# Mutations in a minibinder against a bacterial Rrf2 family regulator

The starting design is an 89-residue minibinder with four helices, and it has no reliably predicted position on its target, a bacterial transcriptional regulator of the Rrf2 family. All structures and outcomes here are computed, and none has been checked by experiment.

Target sequence: MKINTRVRYAVRMMADIASHASRGPVPLREVAERQGISRLYLSQLAAPLRNAGLLRSVWGNKGGYLTTRPPKEITLLEIIEAVDGPVSVLDCVIDPALCDRSESCPALEVWRDINAAIVRILERHTLEDLVRPSADAGAPAPSVCIQPKIVGA

Starting design: SKMMKKMQKMQKEMQKAAESGDTGSKTIERLGRKLRKLFRYVLKEAKKSGDPKYDEARKIIEKLLKNPDPDDAMEGLYEVMDKIAEAEN

Predicted complex (target, then binder):
């Protein structure tokens, strides 16, 4: 599993929408402006997020997007799996038939245990963890992800 | 359906542009023009059928065609695809 651009942008999109939903549906134009993500990319993320039941669209001149549940009920696991598929550290963890050695692989159970641990962590964190106000109310929240790139994760 | 296949092809083109970072204004205008042509085709087919199962898709498309903004068209494609899929299921 890699926290790739799709995952990073999907999380930032969901957090932005949840943070601004008090004024009604959030237009993707506004998300794009705040987050520095193209509207085209956001539209490509909106479809799988809607299909997973995490977003809903509202049409009209005051339209946009809303989360379908409170932020505390939407896990990071749900967001990641909606846009990037099932969490997997290796292909053989998800589908042992993809590896000729799956029946005799001594490391397979270790990889499964690592994968399960990652899933448990992602289930613990919710969208609410990302929308909490900054202690420094005078500074705008960063609109761009500042975490360092993790190569080979 | 033929409508769904055309929309899926358009979706793949948009996804490729987004993932490659080809999101400049010329690309957005080109995708928007292709989308408006596609929406006119889908609208014509929905009206020709006369079937009320396409009514929601028709209303969305008519609104999208009145708005020349290519970004709004790209956002609307998925809603149109959802409604056509529901109608044909």

Each trial mutates the incumbent, meaning the best design so far, and is compared with it. Residues belong to the binder unless identified as the target's.

Trial 1. The mutations are phenylalanine in place of Leu64 in helix 3 and serine in place of Glu79 in helix 4. With the incumbent's position uncertain, neither original residue has a known partner. Their predicted effect is to reduce target engagement. The variant cannot be placed reliably either, so no contact explains the decline, and the starting design stays.

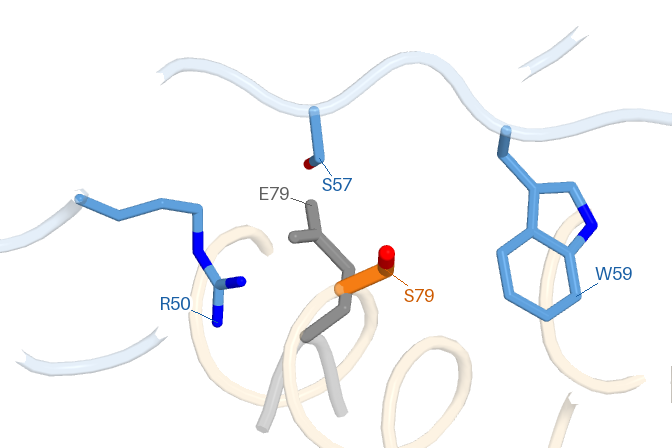
Serine in place of Glu79 near target Arg50, Ser57 and Trp59, with the old side chain gray, the new one orange and target residues blue. In every panel, a dashed line is a polar contact in that particular model; only those that persist from model to model count as bonds in the text.

Trial 2. Helix 1 takes isoleucine in place of Ala18 and tyrosine in place of Glu19, while helix 4 takes glutamine in place of Met74. None of the old residues has an established contact. Predicted binding strength seems lower than for the incumbent. The binder's position remains uncertain, and the added bulk in helix 1 cannot be separated from the added polarity in helix 4. All three are dropped.

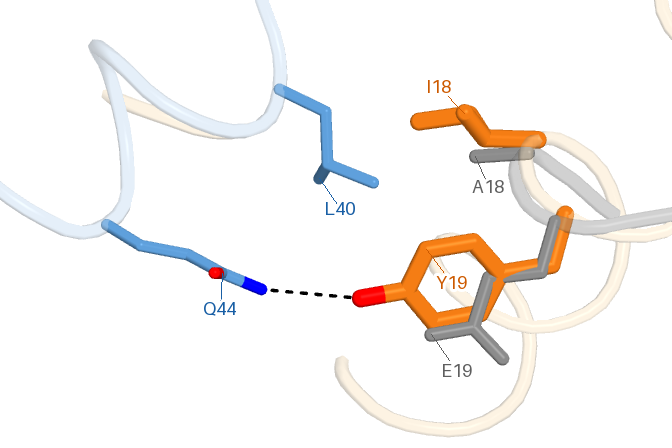
Isoleucine in place of Ala18 and tyrosine in place of Glu19 near target Leu40 and Gln44, with the old binder laid onto the new pose.

Trial 3. This variant has serine in place of Gly24, in the loop after helix 1, with aspartate in place of Glu79 and leucine in place of Ile84 in helix 4. The original residues have no known target partners. Compared with the incumbent, the combination is predicted to roughly preserve affinity. No dependable interface appears, and the incumbent stays.

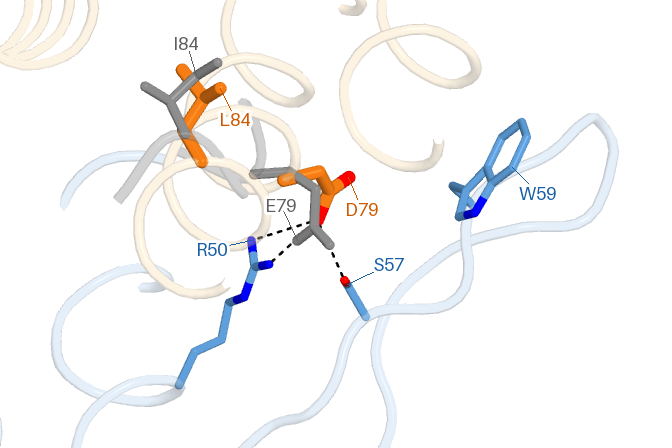
Aspartate in place of Glu79 and leucine in place of Ile84, with target Arg50, Ser57 and Trp59.

Trial 4. The mutations are tyrosine in place of Phe39 in helix 2 and leucine in place of Tyr78 in helix 4, two aromatic positions with no assigned contacts. According to the prediction, they make the binder worse at holding the target. There is still no reliable pose to explain why, and neither mutation can be blamed individually. Both are discarded.

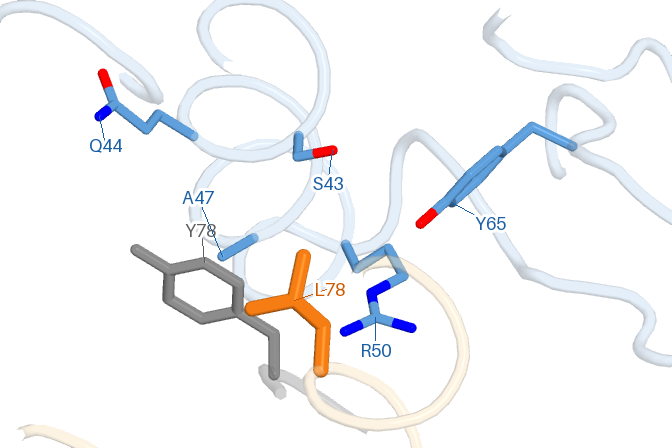
Leucine in place of Tyr78, with target Ser43, Gln44, Ala47, Arg50 and Tyr65.

Trial 5. Serine in place of Lys63 removes a long, positive side chain from helix 3, where no contact is established. Modelled target engagement is comparable to the incumbent's. The binder still has no settled position, so this says little about what the site needs. The mutation is not kept.

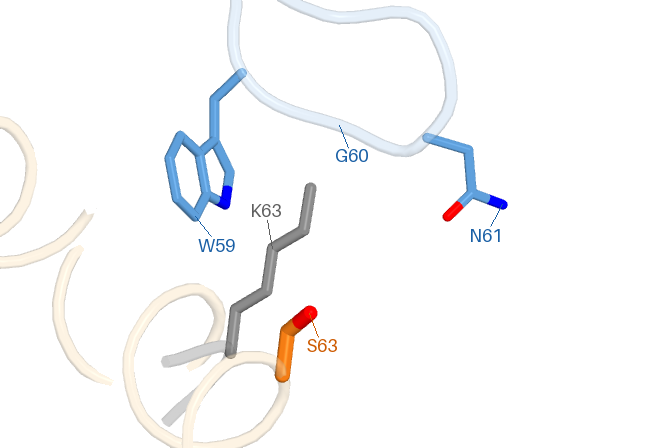
Serine in place of Lys63, near target Trp59, Gly60 and Asn61.

Trial 6. Helix 4 takes glutamate in place of Asp71, aspartate in place of Glu79 and leucine in place of Ile84, all at positions without known partners. Predicted binding strength is higher than for the incumbent, and the binder now adopts a well-defined pose. Glu71 lies against target Arg39 and forms a salt bridge with it. Asp79 forms a salt bridge with target Arg50 and a hydrogen bond with target Ser57, while Leu84 makes no lasting contact.

The last two mutations gave no gain in trial 3, which suggests that glutamate's extra reach at 71 matters. That trial also changed Gly24, however, so the credit is not isolated. The variant becomes the incumbent.

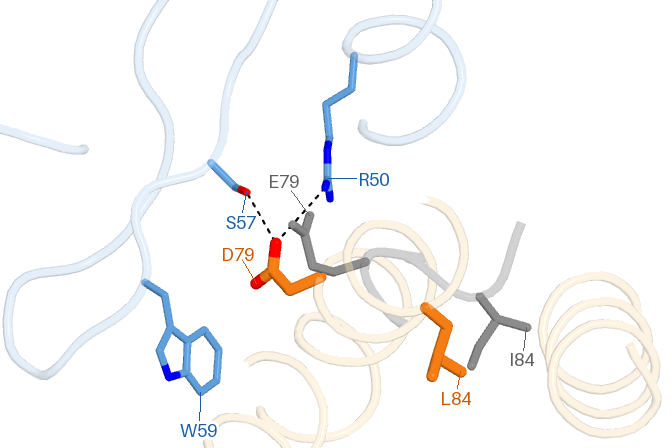
Aspartate in place of Glu79 and leucine in place of Ile84, beside target Arg50, Ser57 and Trp59.

Trial 7. Lysine in place of Glu71 reverses the charge of the helix 4 residue that rests on target Arg39 and forms a salt bridge with it. Compared with the incumbent, this is predicted to reduce affinity greatly. The binder loses its defined pose, probably because an attraction to the arginine has become a repulsion. Glu71 stays.

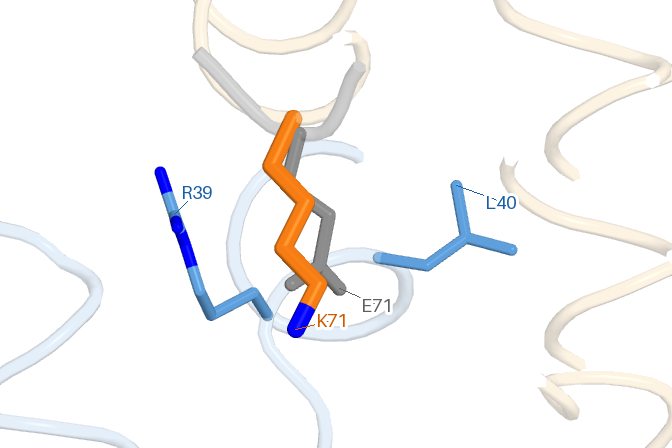
Lysine in place of Glu71, near target Arg39 and Leu40.

Trial 8. The mutation is leucine in place of Tyr78, whose ring in helix 4 lies against target Ser43 and Ala47. According to the prediction, it makes the binder much better at holding the target. Leu78 sits against target Ala46, Ala47 and Arg50, although Thr23 loses its contact with target Leu40.

A smaller, branched side chain probably fits this alanine-lined stretch of helix more closely than a ring does. The same mutation was part of the decline in trial 4, but there it came with a second change, in a binder with no settled pose. This time it is kept.

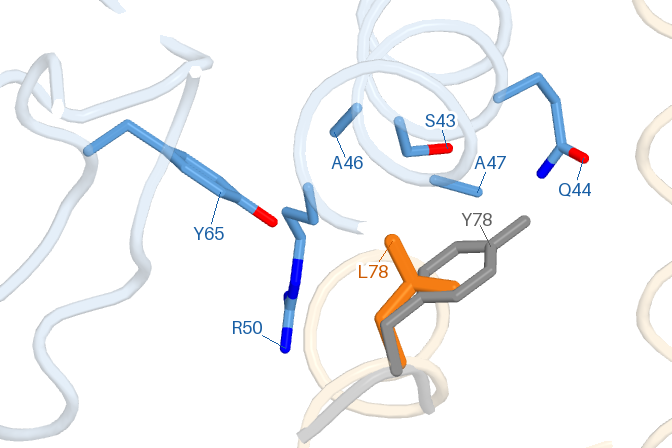
Leucine in place of Tyr78, among target Ser43, Gln44, Ala46, Ala47, Arg50 and Tyr65.

Trial 9. Helix 4 takes isoleucine in place of Met74, which only grazes target Leu40. The predicted effect is improved target engagement. Ile74 rests against that leucine, and Leu31 in helix 2 joins it, while Asp69 loses a salt bridge with target Arg39. The stiffer, branched side chain may help close a hydrophobic pocket around target Leu40. Ile74 is carried forward.

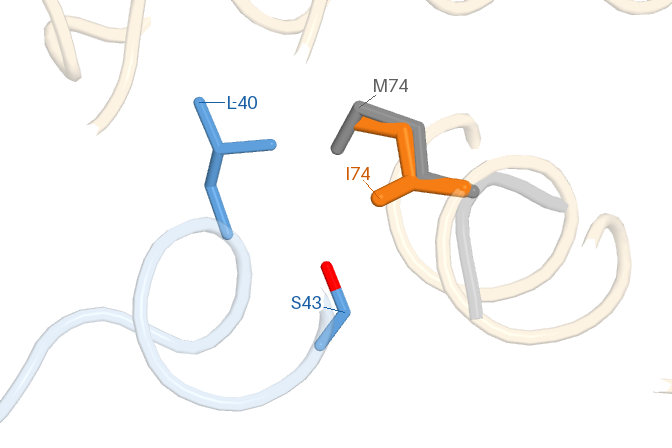
Isoleucine in place of Met74, beside target Leu40 and Ser43.

Trial 10. The mutations are isoleucine in place of Thr23, methionine in place of Leu31 and phenylalanine in place of Leu78. Thr23 touches target Ser38, and Leu31 touches target Leu40. Leu78 lies against target Ala46, Ala47 and Arg50, with a backbone hydrogen bond to the arginine. Predicted binding strength is far lower than for the incumbent.

Ile23 only brushes target Ser38 and Leu40, Met31 keeps the leucine contact, and Glu71 regains a salt bridge with target Arg39. Phe78 keeps the hydrogen bond but rests on target Ser43 and Ala47, as tyrosine did. This is consistent with a ring fitting poorly there, though the other mutations may share the blame. None is kept.

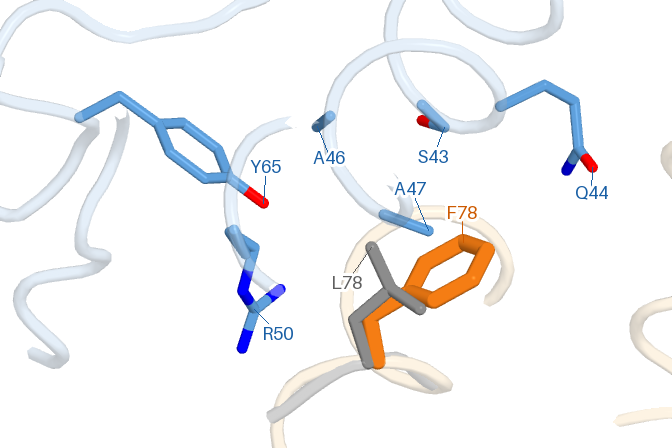
Phenylalanine in place of Leu78, among target Ser43, Gln44, Ala46, Ala47, Arg50 and Tyr65.

Trial 11. Helix 2 takes lysine in place of Arg36, which has no persistent contact with the target. Compared with the incumbent, this is predicted to leave affinity about the same. Lys36 also stays clear of the target, as might be expected for a like-for-like swap outside the interface. Elsewhere, Asp69 regains its salt bridge with target Arg39 and Ile74 slips off target Leu40. The incumbent stays.

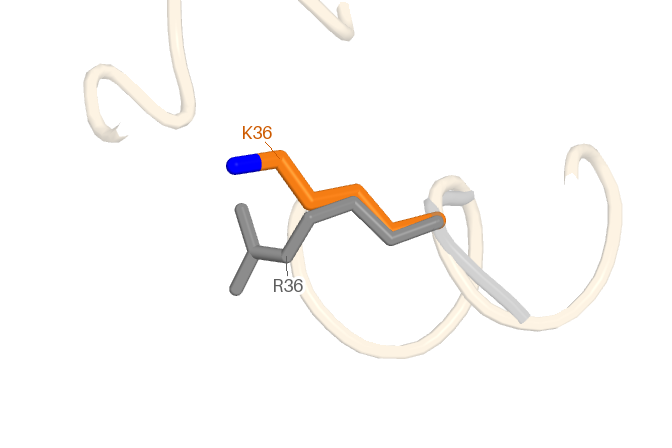
Lysine in place of Arg36, with no target residue close enough to be drawn.

Trial 12. The mutation is serine in place of Glu75, a helix 4 residue that lies against target Leu28 and forms a salt bridge with target Arg39. According to the prediction, it makes the binder much worse at holding the target. Ser75 hardly reaches either partner, and Ile74 loses target Leu40. Thr23 picks up that leucine and Glu71 pairs with target Arg39, but these do not appear to compensate. Glutamate's length and charge probably both count, and it stays.

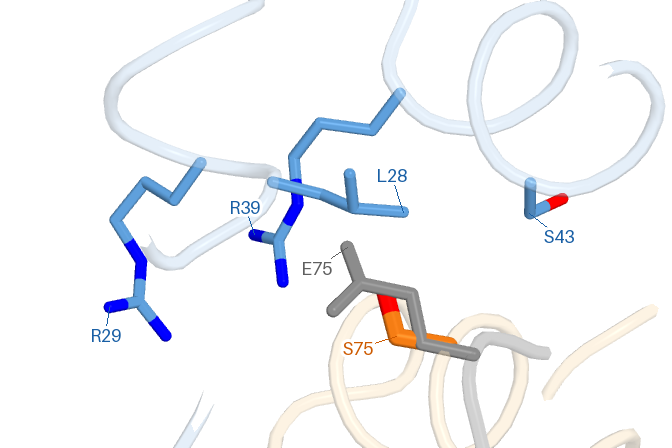
Serine in place of Glu75, near target Leu28, Arg29, Arg39 and Ser43.

Trial 13. Helix 1 takes lysine in place of Ala18, which nestles against target Leu40, Tyr41 and Gln44. Modelled target engagement is sharply reduced, and the binder can no longer be placed reliably. A space that suits a methyl group probably has no room for a long, charged side chain. Ala18 stays.

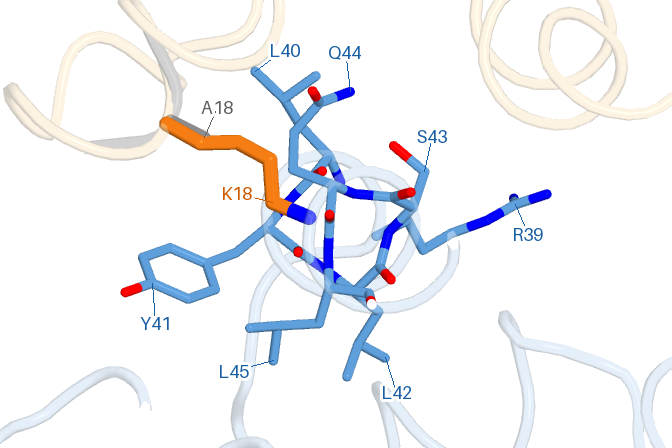
Lysine in place of Ala18 near target Leu40, Tyr41 and Gln44, with the variant laid onto the earlier design's pose.

Trial 14. The mutations are serine in place of Lys63, which rests on target Trp59, and phenylalanine in place of Pro68, a loop residue before helix 4 with no regular target contact. Predicted binding strength is higher than for the incumbent.

Ser63 only skims the tryptophan, and Phe68 makes no lasting contact, so the new side chains do not explain the gain directly. Glu71 does recover its salt bridge with target Arg39, perhaps because the altered loop repositions the start of helix 4. Ser63 was tried alone only before the binder had a defined pose, so neither mutation can take the credit. Both are kept.

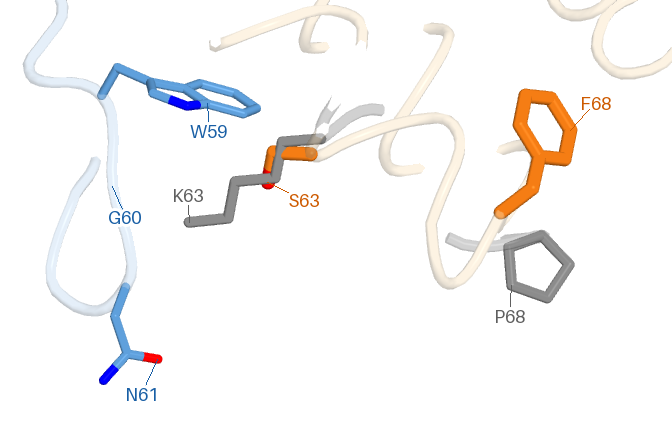
Serine in place of Lys63 and phenylalanine in place of Pro68, with target Trp59, Gly60 and Asn61.

Trial 15. Helix 1 takes glutamate in place of Gln11, which forms a hydrogen bond with target Gln44. Compared with the incumbent, this is predicted to reduce affinity. Glu11 loses the bond and has only glancing contact with target Gln44 and Ala47. The two side chains are similar in shape, but glutamate lacks the amide donor and brings a charge, either of which could disrupt the pairing. Gln11 stays.

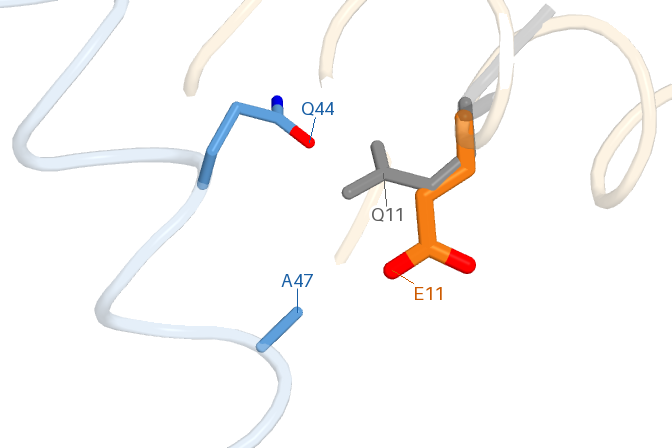
Glutamate in place of Gln11, near target Gln44 and Ala47.

Trial 16. The mutation is aspartate in place of Ala18, the small helix 1 residue against target Leu40, Tyr41 and Gln44. According to the prediction, it makes the binder far worse at holding the target. As with lysine, the defined pose disappears. Since both charges fare badly, the likely problem is crowding or the cost of burying any charge here. Ala18 stays.

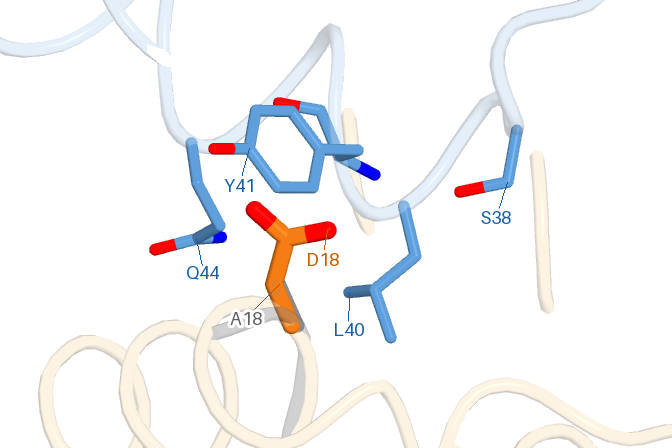
Aspartate in place of Ala18 near target Ser38, Leu40, Tyr41 and Gln44, with the variant laid onto the earlier design's pose.

Trial 17. Lysine in place of Glu71 is tried on the present incumbent, where the glutamate again lies against target Arg39 and forms a salt bridge. Predicted target engagement is greatly reduced. This time the binder keeps a defined pose and Lys71 touches the arginine, but the salt bridge is gone. Contact alone seems to be no substitute for a complementary charge, and the mutation is dropped.

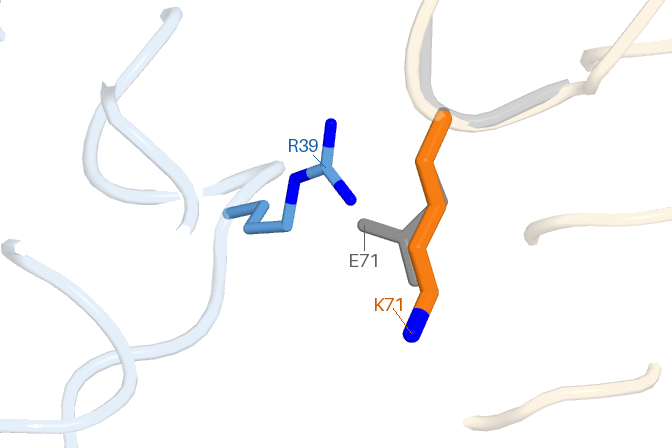
Lysine in place of Glu71, beside target Arg39.

Trial 18. Proline in place of Glu71 puts an uncharged ring near the start of helix 4, where the glutamate pairs with target Arg39. Predicted binding strength is far lower than for the incumbent, and no reliable pose remains. Proline brings no positive charge, so losing the acid may be enough to explain the drop, although its constrained backbone could contribute. Glu71 stays.

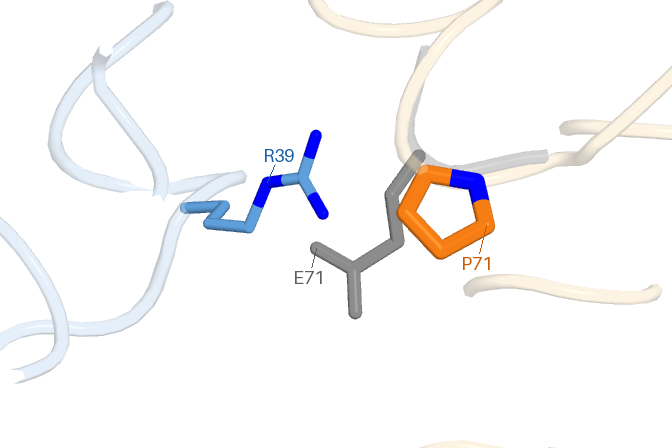
Proline in place of Glu71 near target Arg39, with the variant laid onto the earlier design's pose.

The best design overall comes from trial 14. It differs from the start by Ser63, Phe68, Glu71, Ile74, Leu78, Asp79 and Leu84. It is predicted to bind far better than the starting design, with a confidently modelled interface.

Final design: SKMMKKMQKMQKEMQKAAESGDTGSKTIERLGRKLRKLFRYVLKEAKKSGDPKYDEARKIIESLLKNFDPEDAIEGLLDVMDKLAEAEN

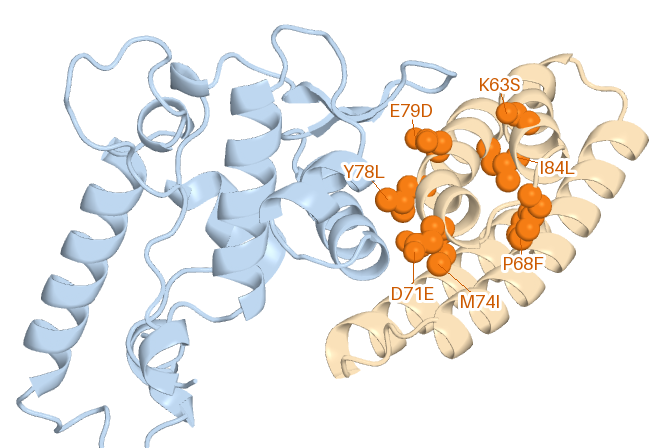
The whole final complex, with the target pale blue, the binder pale orange and side chains that differ from the start as orange spheres.

Against this target, the predictions favor a close hydrophobic fit flanked by acidic side chains. Target Leu40 is surrounded by binder Met14, Ala18, Thr23, Ile28, Leu31 and Ile74. Position 18 does best with a small, uncharged residue, and position 74 does better with isoleucine than methionine. Against target Ala46, Ala47 and Arg50, position 78 favors leucine over an aromatic ring.

Helix 4 supplies most of the charge pairing. Glu71, Asp72 and Glu75 meet target Arg39, with long acidic side chains favored at 71 and 75. Asp79 and Asp82 meet target Arg50, and Asp79 also bonds to target Ser57. In helix 1, Gln11 and Gln15 engage target Gln44, with a neutral amide favored at 11, and Glu19 pairs with target Arg6. Ile60 and Leu64 rest on target Trp59. Several of these supporting positions are never varied alone, so their preferences are less certain.

The predictions argue against lysine or proline at 71, shortening 75 to serine, a charge of either sign at 18, an acid at 11 and a bulky ring at 78.